The target was transposon-encoded protein TnpW from Ruminococcus.

Target sequence: MSLFRKDKPRKPPADCEGLEVRIESSTCTGEKTIGFFDPNTRKLKYTELVRAQDDIDAFCEKYGVTIKK

Starting antibody Fv, numbered sequentially along each chain: VH: EVQLVESGGDLVKPGGSLKLSCAASRFTISRFPTSWVRQTPDKRLEWVATILYNPNNLYYPDSVKGRFTISRDNAKNTLYLQMSSLRSEDTAMYYCARAFLDYLKYWGQGTSVTVSS VL: DVVMTQTPLSLPVSLGDQASISCRSSQSLLDDDGNNLLHWYLQKPGQSPKVLMYKASNRASGVSDRFSGSGSGTDFTLKISRVEAEDLGVYFCSQSMEDSVTFGAGTKLELK

Structure prediction before any mutation:
């Protein structure tokens, strides 16, 4: 176990294990959201607003995930 | 951009005390584990402290345990390292670093501590 | 304590050379999730360390695909396919297993 994860295990929500993390933009405002892509509904789940890179990092830290580049 | 700025490094005599600060900007310090890592004059890196998400979960190597205390002030968005009983071998550049998942992703520029008579 | 042993400690190269750096740990760095908790940092002259690779084989953001990492358990390798001037500096391997962080002694990548 990683030292940095000892007090708060970081895992995706149970219904999102294995799902891709994506960032989507609003067509009207350009505001971005991050969440788990549900292929059945084609919508993001557990979404959070992205205003800066810190919000992306915080989402990834909370759930123990990364976004592929 | 995430920034970490260390301060408080100084020249001190053996047995002395010093408190280092690390001001965080563009991220909330309580959302990530944070650490102090020092670089000695021979350029080796040595980890000296980590504070986790729970501020009571603190980790130190044996070389500094009992002499150094890591803490943070969430209202000031600042990490601290209280050092006491300083020795010549504590001479180093002290970096603060923010973890991301399993590694130290962001590092400050460092603050220099010299322990000499 | 998990001891990290890097070889070589100094690696003189010409620009365009391939370079290889070894890191060996005294204990397995494979965690229960199958991740190797081995990371590589690069410190360029006059700068603080910056993460280069994480979990053995993953490149940090903005890192050239000329860098690749491999290995598992106790033996790890960092490779640079074509050395450029911006790659010069000291490379550190590091582990973040359990209750400590430790670093290798560093490998200085320098021009012949």
């Amino acid at each position: 176990m990683s030292l940095f994860r000892k007090d708060k295990p970081r895992k995706p929500p149970a219904d999102c294990e294995g799902l891709e993390v994506r960032i989507e933009s609003s067509t009207c405002t350009g505001e971005k959201t991050i969440g788990f892509f549900d292929p059945n509904t084609r919508k993001l789940k557990y979404t959070e607003l992205v205003r800066a890179q810190d919000d992306i990092d915080a989402f990834c830290e909370k759930y123990g995930v990364t976004i592929k580049k | 951009e995430v920034q970490l700025v260390e301060s408080g490094g100084d020249l001190v005599k053996p047995g002395g005390s010093l408190k280092l600060s690390c001001a965080a900007s563009r991220f909330t310090i309580s959302r990530f584990p944070t650490s102090w890592v020092r670089q000695t004059p021979d350029k080796r890196l040595e980890w000296v402290a980590t504070i986790l998400y729970n501020p009571n979960n603190l980790y130190y190597p044996d070389s500094v345990k009992g002499r150094f205390t890591i803490s943070r002030d969430n209202a000031k968005n600042t990490l601290y390292l209280q050092m006491s009983s300083l020795r010549s071998e504590d001479t180093a550049m002290y970096y603060c670093a923010r973890a991301f998942l399993d590694y130290l992703k962001y590092w400050g520029q460092g603050t220099s501590v010299t322990v000499s008579s | 304590d998990v001891v990290m042993t890097q070889t070589p400690l100094s690696l003189p190269v010409s620009l365009g050379d391939q370079a290889s750096i070894s890191c060996r740990s005294s204990q397995s760095l494979l965690d229960d999730d199958g991740n190797n908790l081995l990371h590589w940092y690069l410190q360029k002259p006059g700068q603080s360390p910056k993460v280069l690779m994480y979990k053995a084989s993953n490149r940090a953001s903005g890192v050239s695909d000329r860098f690749s990492g491999s290995g598992s358990g106790t033996d790890f390798t960092l490779k640079i396919s074509r050395v450029e001037a911006e790659d010069l500096g000291v490379y550190f391997c590091s582990q973040s297993m359990e209750d400590s962080v430790t670093f290798g002694a560093g490998t200085k990548l320098e021009l012949k």

All structures and binding effects described here were computed rather than measured.

## Design 1

Heavy-chain Leu52Met was paired with light-chain Leu37Thr. Leu52 had rested against target Phe4 and Asp7, and Leu37 against target Ser2. Together the changes decreased the binder's predicted affinity, so the starting design remained the parent sequence. The complex could not be modelled reliably, leaving the cause unclear.

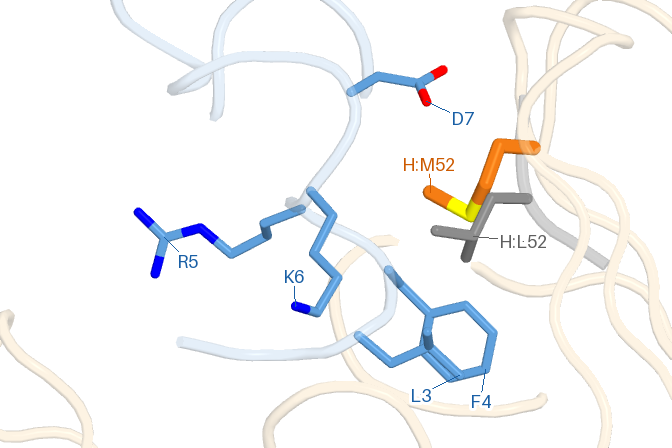
Heavy-chain Leu52Met near target Leu3 to Asp7, with the old side chain gray, the new one orange and target residues blue. In every panel, a dashed line is a polar contact in that particular model; the discussion ignores those that don't recur across predictions.

## Design 2

Heavy-chain Tyr53Arg came with light-chain Ser96Glu. Tyr53 had touched target Asp7 and hydrogen-bonded to it through the backbone; Ser96 had touched target Phe4 and paired backbones with target Leu3. The mutations made predicted binding stronger, and both entered the parent sequence.

The backbone bonds survived, and Glu96 added packing and a hydrogen bond with target Ser2. Heavy-chain Asp102 gained a salt bridge to target Arg10, although heavy-chain Asn57 lost its bond to target Asp7. Glutamate's longer reach may have helped, but neither mutation was tested alone.

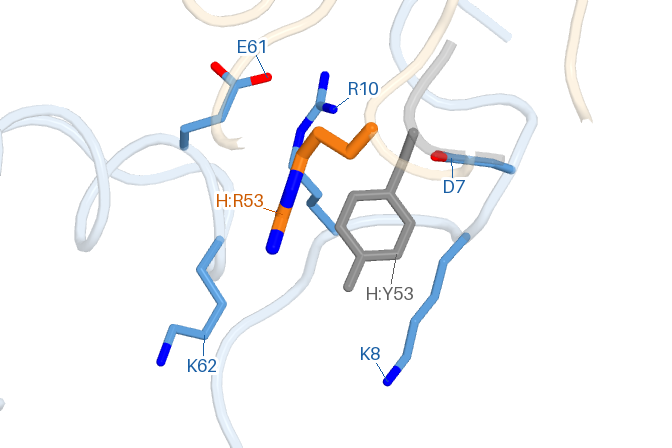
Heavy-chain Tyr53Arg near target Asp7, Lys8, Arg10, Glu61 and Lys62.

## Design 3

Heavy-chain Leu52Lys and Asp102His were combined. Leu52 had contacted target Phe4, Lys6 and Asp7, while Asp102 had hydrogen-bonded to target Ser2 and formed salt bridges with target Arg5 and Arg10. Versus the parent sequence, this design was predicted to bind far worse. No dependable pose emerged, but removing an acid and adding a base plausibly suited this positively charged stretch poorly.

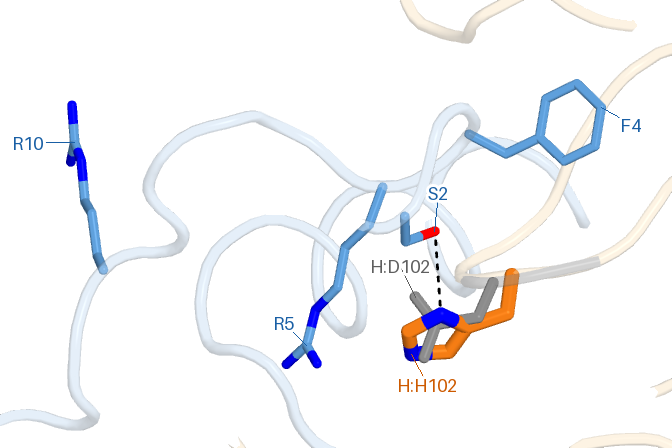
Heavy-chain Asp102His near target Ser2, Phe4, Arg5 and Arg10.

## Design 4

Heavy-chain Leu52Ala and Asp102Ala shortened the same side chains, which had engaged the target between Ser2 and Arg10. The changes decreased predicted affinity. Ala52 reached only target Asp7, and Ala102 merely grazed target Ser2 and Phe4. Lost hydrophobic packing, lost salt bridges or both could explain the decline.

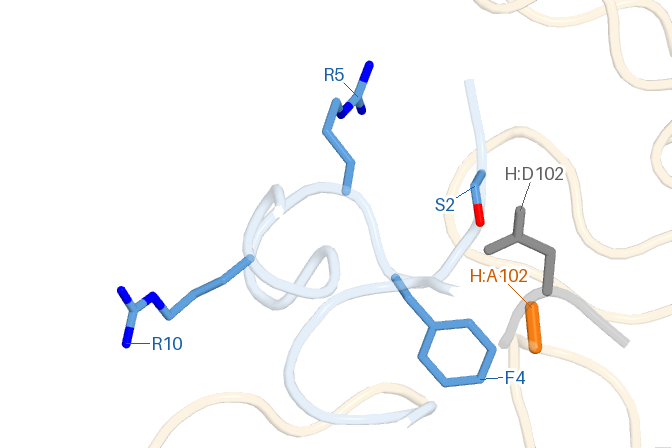
Heavy-chain Asp102Ala near target Ser2, Phe4, Arg5 and Arg10.

## Design 5

Heavy-chain Ala99Met and Tyr106Pro replaced an alanine lying against target Phe4 and a tyrosine brushing target Asp57. They made predicted binding far weaker. With no trustworthy pose, explanations remained guesses: methionine may have crowded Phe4, or proline may have distorted the binding loop.

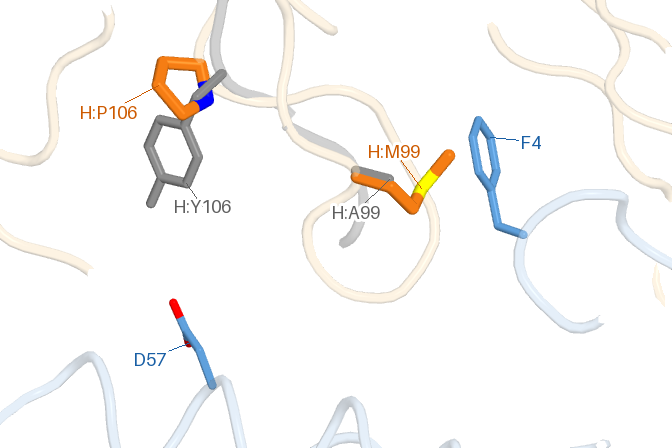
Heavy-chain Ala99Met and Tyr106Pro laid onto the parent's pose, with target Phe4 and Asp57.

## Design 6

Heavy-chain Phe27Ser removed an aromatic ring that had leaned on target Asp54. Versus the parent sequence, the mutant was predicted to bind far better, and it became the new parent.

Ser27 hydrogen-bonded to Asp54, as did the backbone of heavy-chain Thr28, and heavy-chain Phe32 now touched that aspartate too. A small hydroxyl probably suited the carboxylate better than a nonpolar ring and let the loop settle around it.

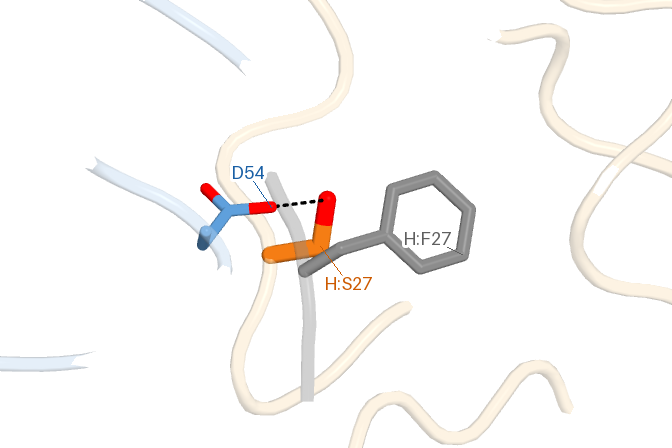
Heavy-chain Phe27Ser beside target Asp54.

## Design 7

Heavy-chain Arg26Tyr and Arg98Tyr accompanied light-chain Glu96Asn. Arg26 had grazed target Asp54, Arg98 had formed salt bridges with target Asp54 and Asp57, and Glu96 had engaged target Ser2, Leu3 and Phe4. The changes greatly decreased predicted affinity.

Asn96 kept most of glutamate's contacts, but neither tyrosine held the target steadily, and heavy-chain Ser27, Thr28 and Arg31 lost their bonds to Asp54. Removing positive charge beside the target's aspartates was the likeliest cause, though it was not isolated here.

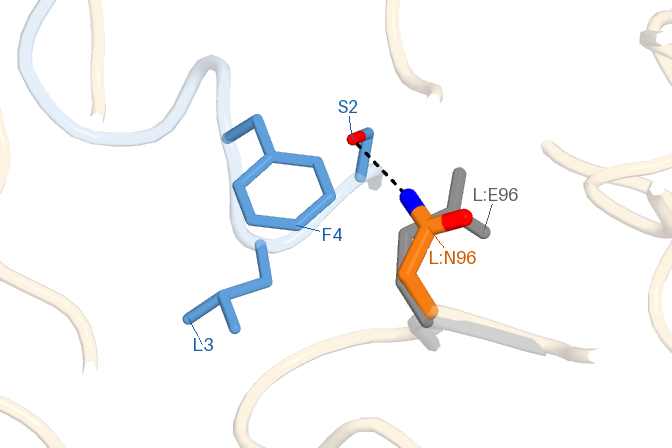
Light-chain Glu96Asn near target Ser2, Leu3 and Phe4, with the parent laid onto the new pose.

## Design 8

Heavy-chain Thr28Asn was paired with heavy-chain Phe32Arg. Thr28 had bonded to target Asp54 through its backbone, and Phe32 had lain across target Asp54, Asp57, Ala58 and Glu61. The pair made predicted binding far weaker. The pose was too uncertain to show which mutation was responsible.

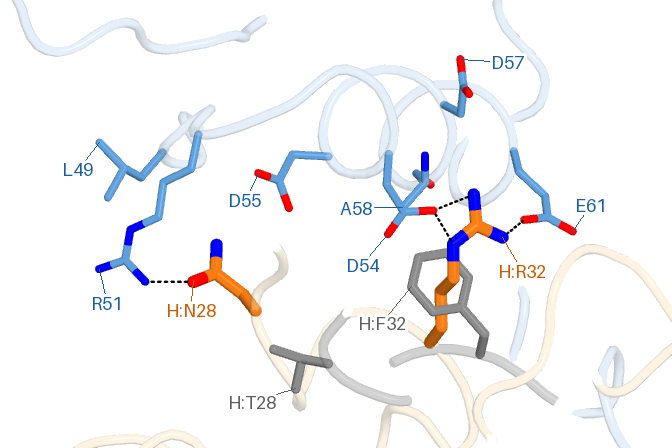
Heavy-chain Phe32Arg and Thr28Asn near target Asp54, Asp57, Ala58 and Glu61.

## Design 9

Heavy-chain Phe100Leu came with light-chain Leu30Val and Leu37Met. Phe100 had touched target Asp57 and Cys60, Leu37 had touched target Ser2, and Leu30 had lacked a regular partner. Versus the parent sequence, the design was predicted to bind better, and all three mutations were carried forward.

Leu100 retained only Asp57, Met37 brushed target Ser2 and Arg5, and Val30 stayed uninvolved. Heavy-chain Arg98 gained packing against Asp57 and light-chain Glu98 gained a hydrogen bond to the backbone of target Met1, although light-chain Lys55 approached the similarly charged Arg5. The benefit may have been indirect, since the mutated residues' own contacts did not explain it.

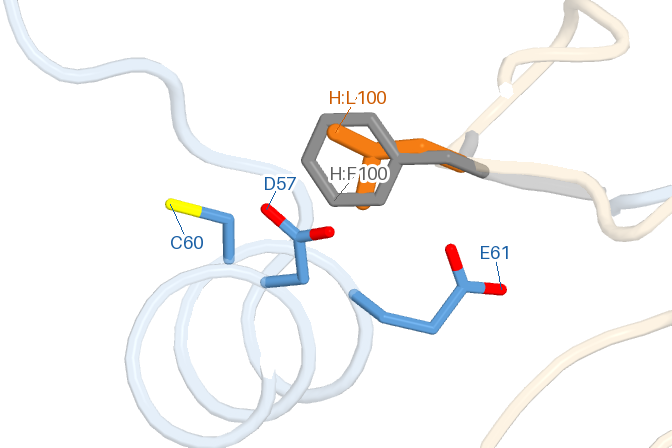
Heavy-chain Phe100Leu near target Asp57, Cys60 and Glu61.

## Design 10

The heavy chain received Phe32Trp, Tyr103Leu and Tyr106Ser. Phe32 had covered the target helix from Asp54 to Glu61, Tyr103 had grazed target Phe4, and Tyr106 had skimmed target Gln53 and Asp57. The changes sharply decreased predicted affinity, and no reliable complex emerged. Tryptophan may have been too bulky, or the tyrosines may have supported their loop's shape.

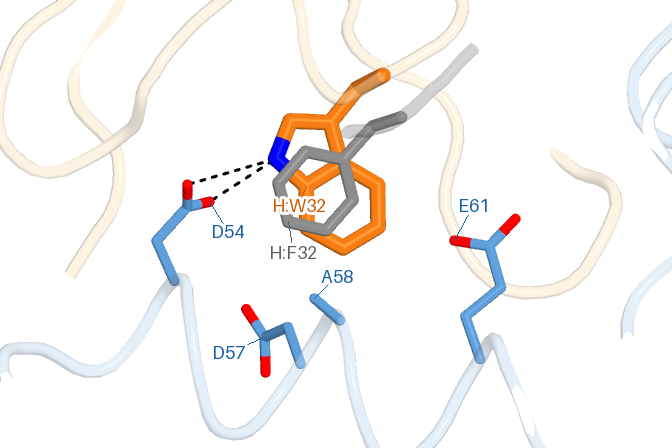
Heavy-chain Phe32Trp near target Asp54, Asp57, Ala58 and Glu61.

## Design 11

Heavy-chain Phe32Arg now appeared alone, replacing the ring over target Asp54, Asp57, Ala58 and Glu61. It made predicted binding far weaker, again without a credible pose. Arginine might seem a natural partner for an acidic helix, but this position probably depended on the fit of a flat, nonpolar ring more than on charge.

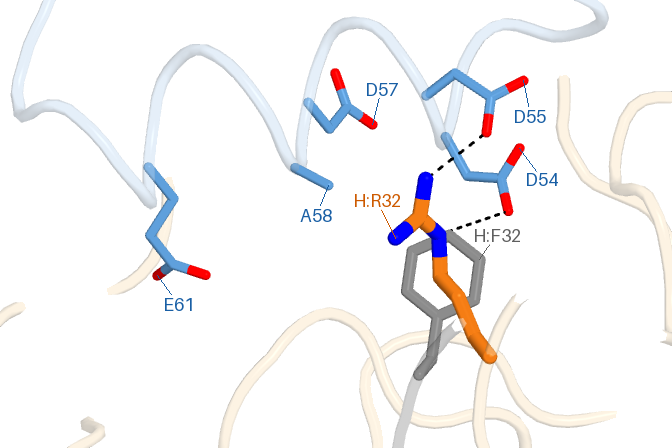
Heavy-chain Phe32Arg near target Asp54, Asp55, Asp57, Ala58 and Glu61.

## Design 12

Heavy-chain Ser35Thr added a methyl group to a residue that scarcely reached target Phe4. The design was predicted to bind about as well as the parent sequence, which was retained. Thr35 remained a marginal contact, while light-chain Val101 regained its packing against Phe4. The extra bulk was apparently tolerated without benefit.

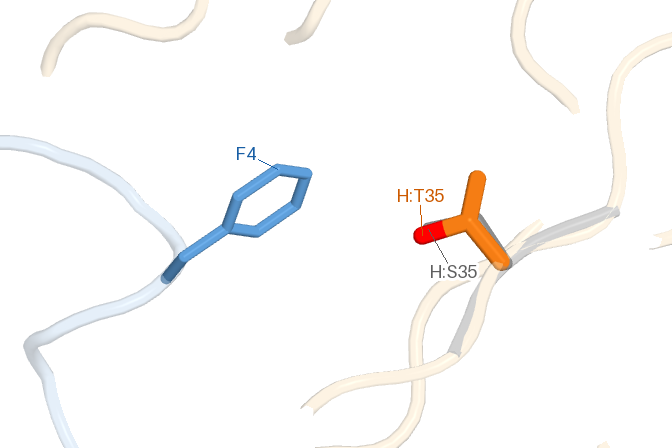
Heavy-chain Ser35Thr beside target Phe4.

## Design 13

Heavy-chain Tyr59Ile replaced a ring touching target Leu3 and Lys6. The change left predicted affinity essentially unaltered and was not kept. Ile59 held Leu3 but lost Lys6, while heavy-chain Thr50 gained contact with Leu3, so the loss and gain may have cancelled.

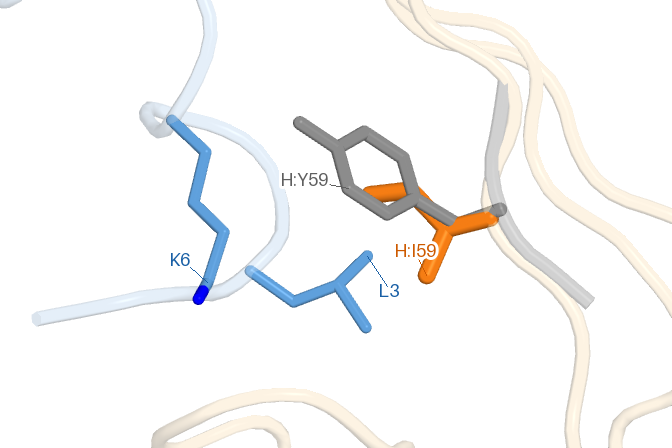
Heavy-chain Tyr59Ile near target Leu3 and Lys6.

## Design 14

Heavy-chain Leu101Arg and Lys105Arg joined light-chain Met97Val. Leu101 had touched target Arg10 and Gly64, with backbone bonds to target Arg10 and Glu61. Lys105 had formed a salt bridge with target Asp57, and Met97 had brushed target Met1 and Leu3. The mutations made predicted binding far weaker.

Arg101 bonded to the backbone of target Gly64 and Val65 but sat near target Arg5. Arg105 had no lasting contact, Val97 grazed only Met1, and heavy-chain Asp102 lost its bridge to Arg10. Repulsion and broken salt bridges probably outweighed the new bonds.

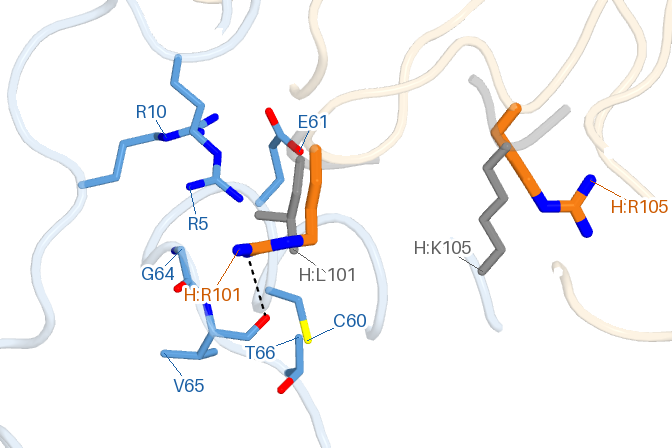
Heavy-chain Leu101Arg and Lys105Arg with target Arg5, Arg10, Glu61, Gly64 and Val65.

## Design 15

Heavy-chain Phe32His, Leu101Phe and Tyr103Phe were combined. Phe32 had lain along the target's acidic helix, Leu101 had engaged target Arg10, Glu61 and Gly64, and Tyr103 had skimmed target Phe4. Versus the parent sequence, the design was predicted to bind far worse.

His32 hydrogen-bonded to target Asp54 and Glu61, Phe101 shifted its packing to target Cys60 and Glu61, and Phe103 still skimmed Phe4. Heavy-chain Lys105 lost its bridge to target Asp57. The new bonds apparently could not offset the disturbed fit, though no single mutation could be blamed.

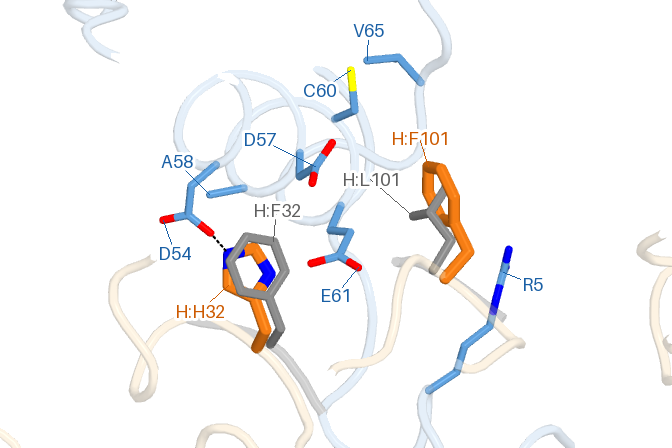
Heavy-chain Leu101Phe and Phe32His near target Asp54, Asp57, Ala58, Cys60 and Glu61.

## Design 16

Heavy-chain Tyr106Leu changed a residue in only glancing contact with target Gln53 and Asp57. It decreased predicted affinity. Leu106 made no persistent contact, heavy-chain Ser27, Thr28 and Arg31 lost their bonds to target Asp54, and Arg31 instead engaged target Glu48 and Leu49. The tyrosine may therefore have helped position other residues despite touching little itself.

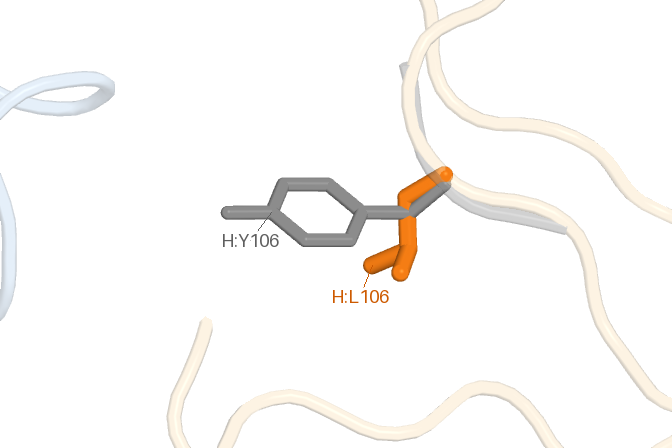
Heavy-chain Tyr106Leu, with the parent laid onto the new pose and no target residue close enough to draw.

## Design 17

The heavy chain received Arg31Asp, Pro33Ala and Leu104Gln. Arg31 had formed salt bridges with target Asp54 and Asp55 and touched target Ala58; Pro33 and Leu104 had pressed against target Phe4. The mutations made predicted binding far weaker.

Ala33 and Gln104 still touched Phe4, but Asp31 paired with target Lys62, and heavy-chain Ser27, Thr28 and Phe32 lost Asp54. Charge reversal plausibly pushed the loop off the aspartates, although poorer packing around Phe4 could also have contributed.

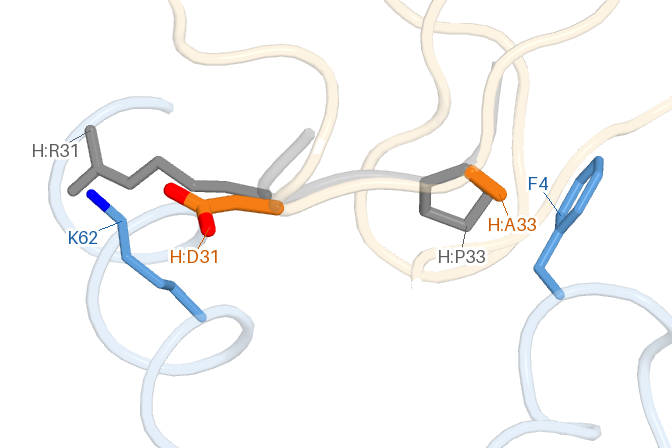
Heavy-chain Arg31Asp and Pro33Ala near target Phe4 and Lys62, with the parent laid onto the new pose.

## Design 18

Heavy-chain Arg98Leu replaced the arginine bridging target Asp54 and Asp57. Versus the parent sequence, the mutant was predicted to bind far worse. Leu98 found no stable partner, and salt bridges from heavy-chain Asp102 to target Arg10 and from heavy-chain Lys105 to Asp57 also disappeared. Consistent with Design 7, this suggested that Arg98 anchored a wider network of charge pairs.

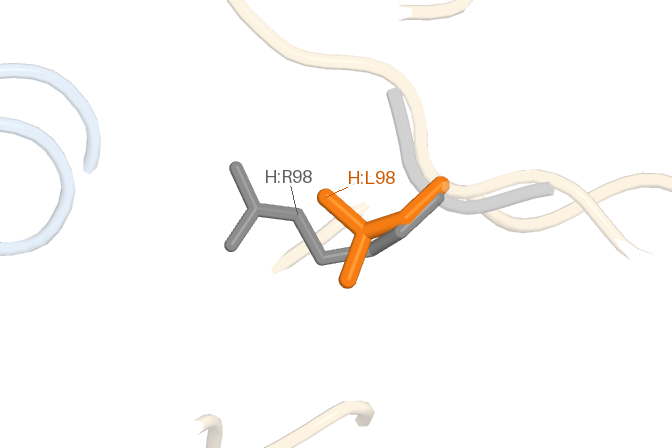
Heavy-chain Arg98Leu, with the parent laid onto the new pose and no target residue close enough to draw.

## What the predictions favored

Design 9 was the best overall and was predicted to bind far better than the start, with a confidently modelled interface. It carried heavy-chain Phe27Ser, Tyr53Arg and Phe100Leu, and light-chain Leu30Val, Leu37Met and Ser96Glu.

Final sequence: VH: EVQLVESGGDLVKPGGSLKLSCAASRSTISRFPTSWVRQTPDKRLEWVATILRNPNNLYYPDSVKGRFTISRDNAKNTLYLQMSSLRSEDTAMYYCARALLDYLKYWGQGTSVTVSS VL: DVVMTQTPLSLPVSLGDQASISCRSSQSLVDDDGNNMLHWYLQKPGQSPKVLMYKASNRASGVSDRFSGSGSGTDFTLKISRVEAEDLGVYFCSQEMEDSVTFGAGTKLELK

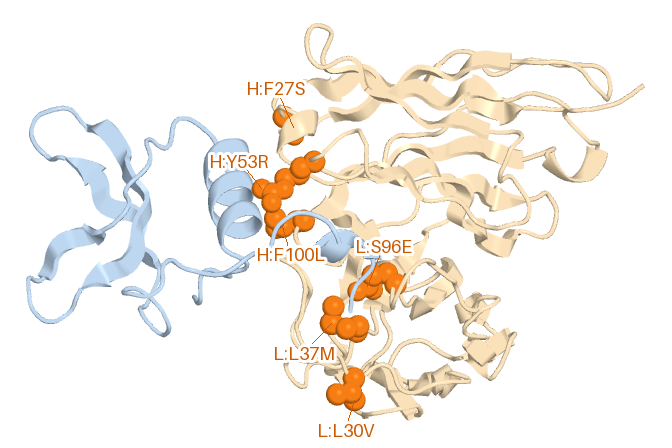
The final complex, with the target pale blue, the binder pale orange and side chains that differ from the start as orange spheres.

Along the target's acidic helix, the predictions favored a small hydrogen-bonding serine at heavy-chain 27, phenylalanine at heavy-chain 32 and arginine at heavy-chain 98, each supported by a single mutation. Heavy-chain Arg31 and Lys105 supplied further positive charge, though they were changed only in combinations.

The target's N-terminal stretch was best matched by nonpolar packing bordered by acids. Heavy-chain Pro33, Leu52, Ala99 and Leu104 surrounded target Phe4, while heavy-chain Trp47 and Tyr59 met target Leu3. Heavy-chain Asp102 paired with target Arg5 and Arg10, light-chain Asp31 and Asp33 also paired with Arg5, and light-chain Glu96 hydrogen-bonded to target Ser2.

The predictions argued against stripping positive charge from beside target Asp54 and Asp57, and against replacing heavy-chain Phe32 or the lightly contacting heavy-chain Tyr106. Less certainly, because the mutations came in groups, they disfavored positive charge at heavy-chain 52 or 101, extra bulk at heavy-chain 99 and loss of the acid at heavy-chain 102.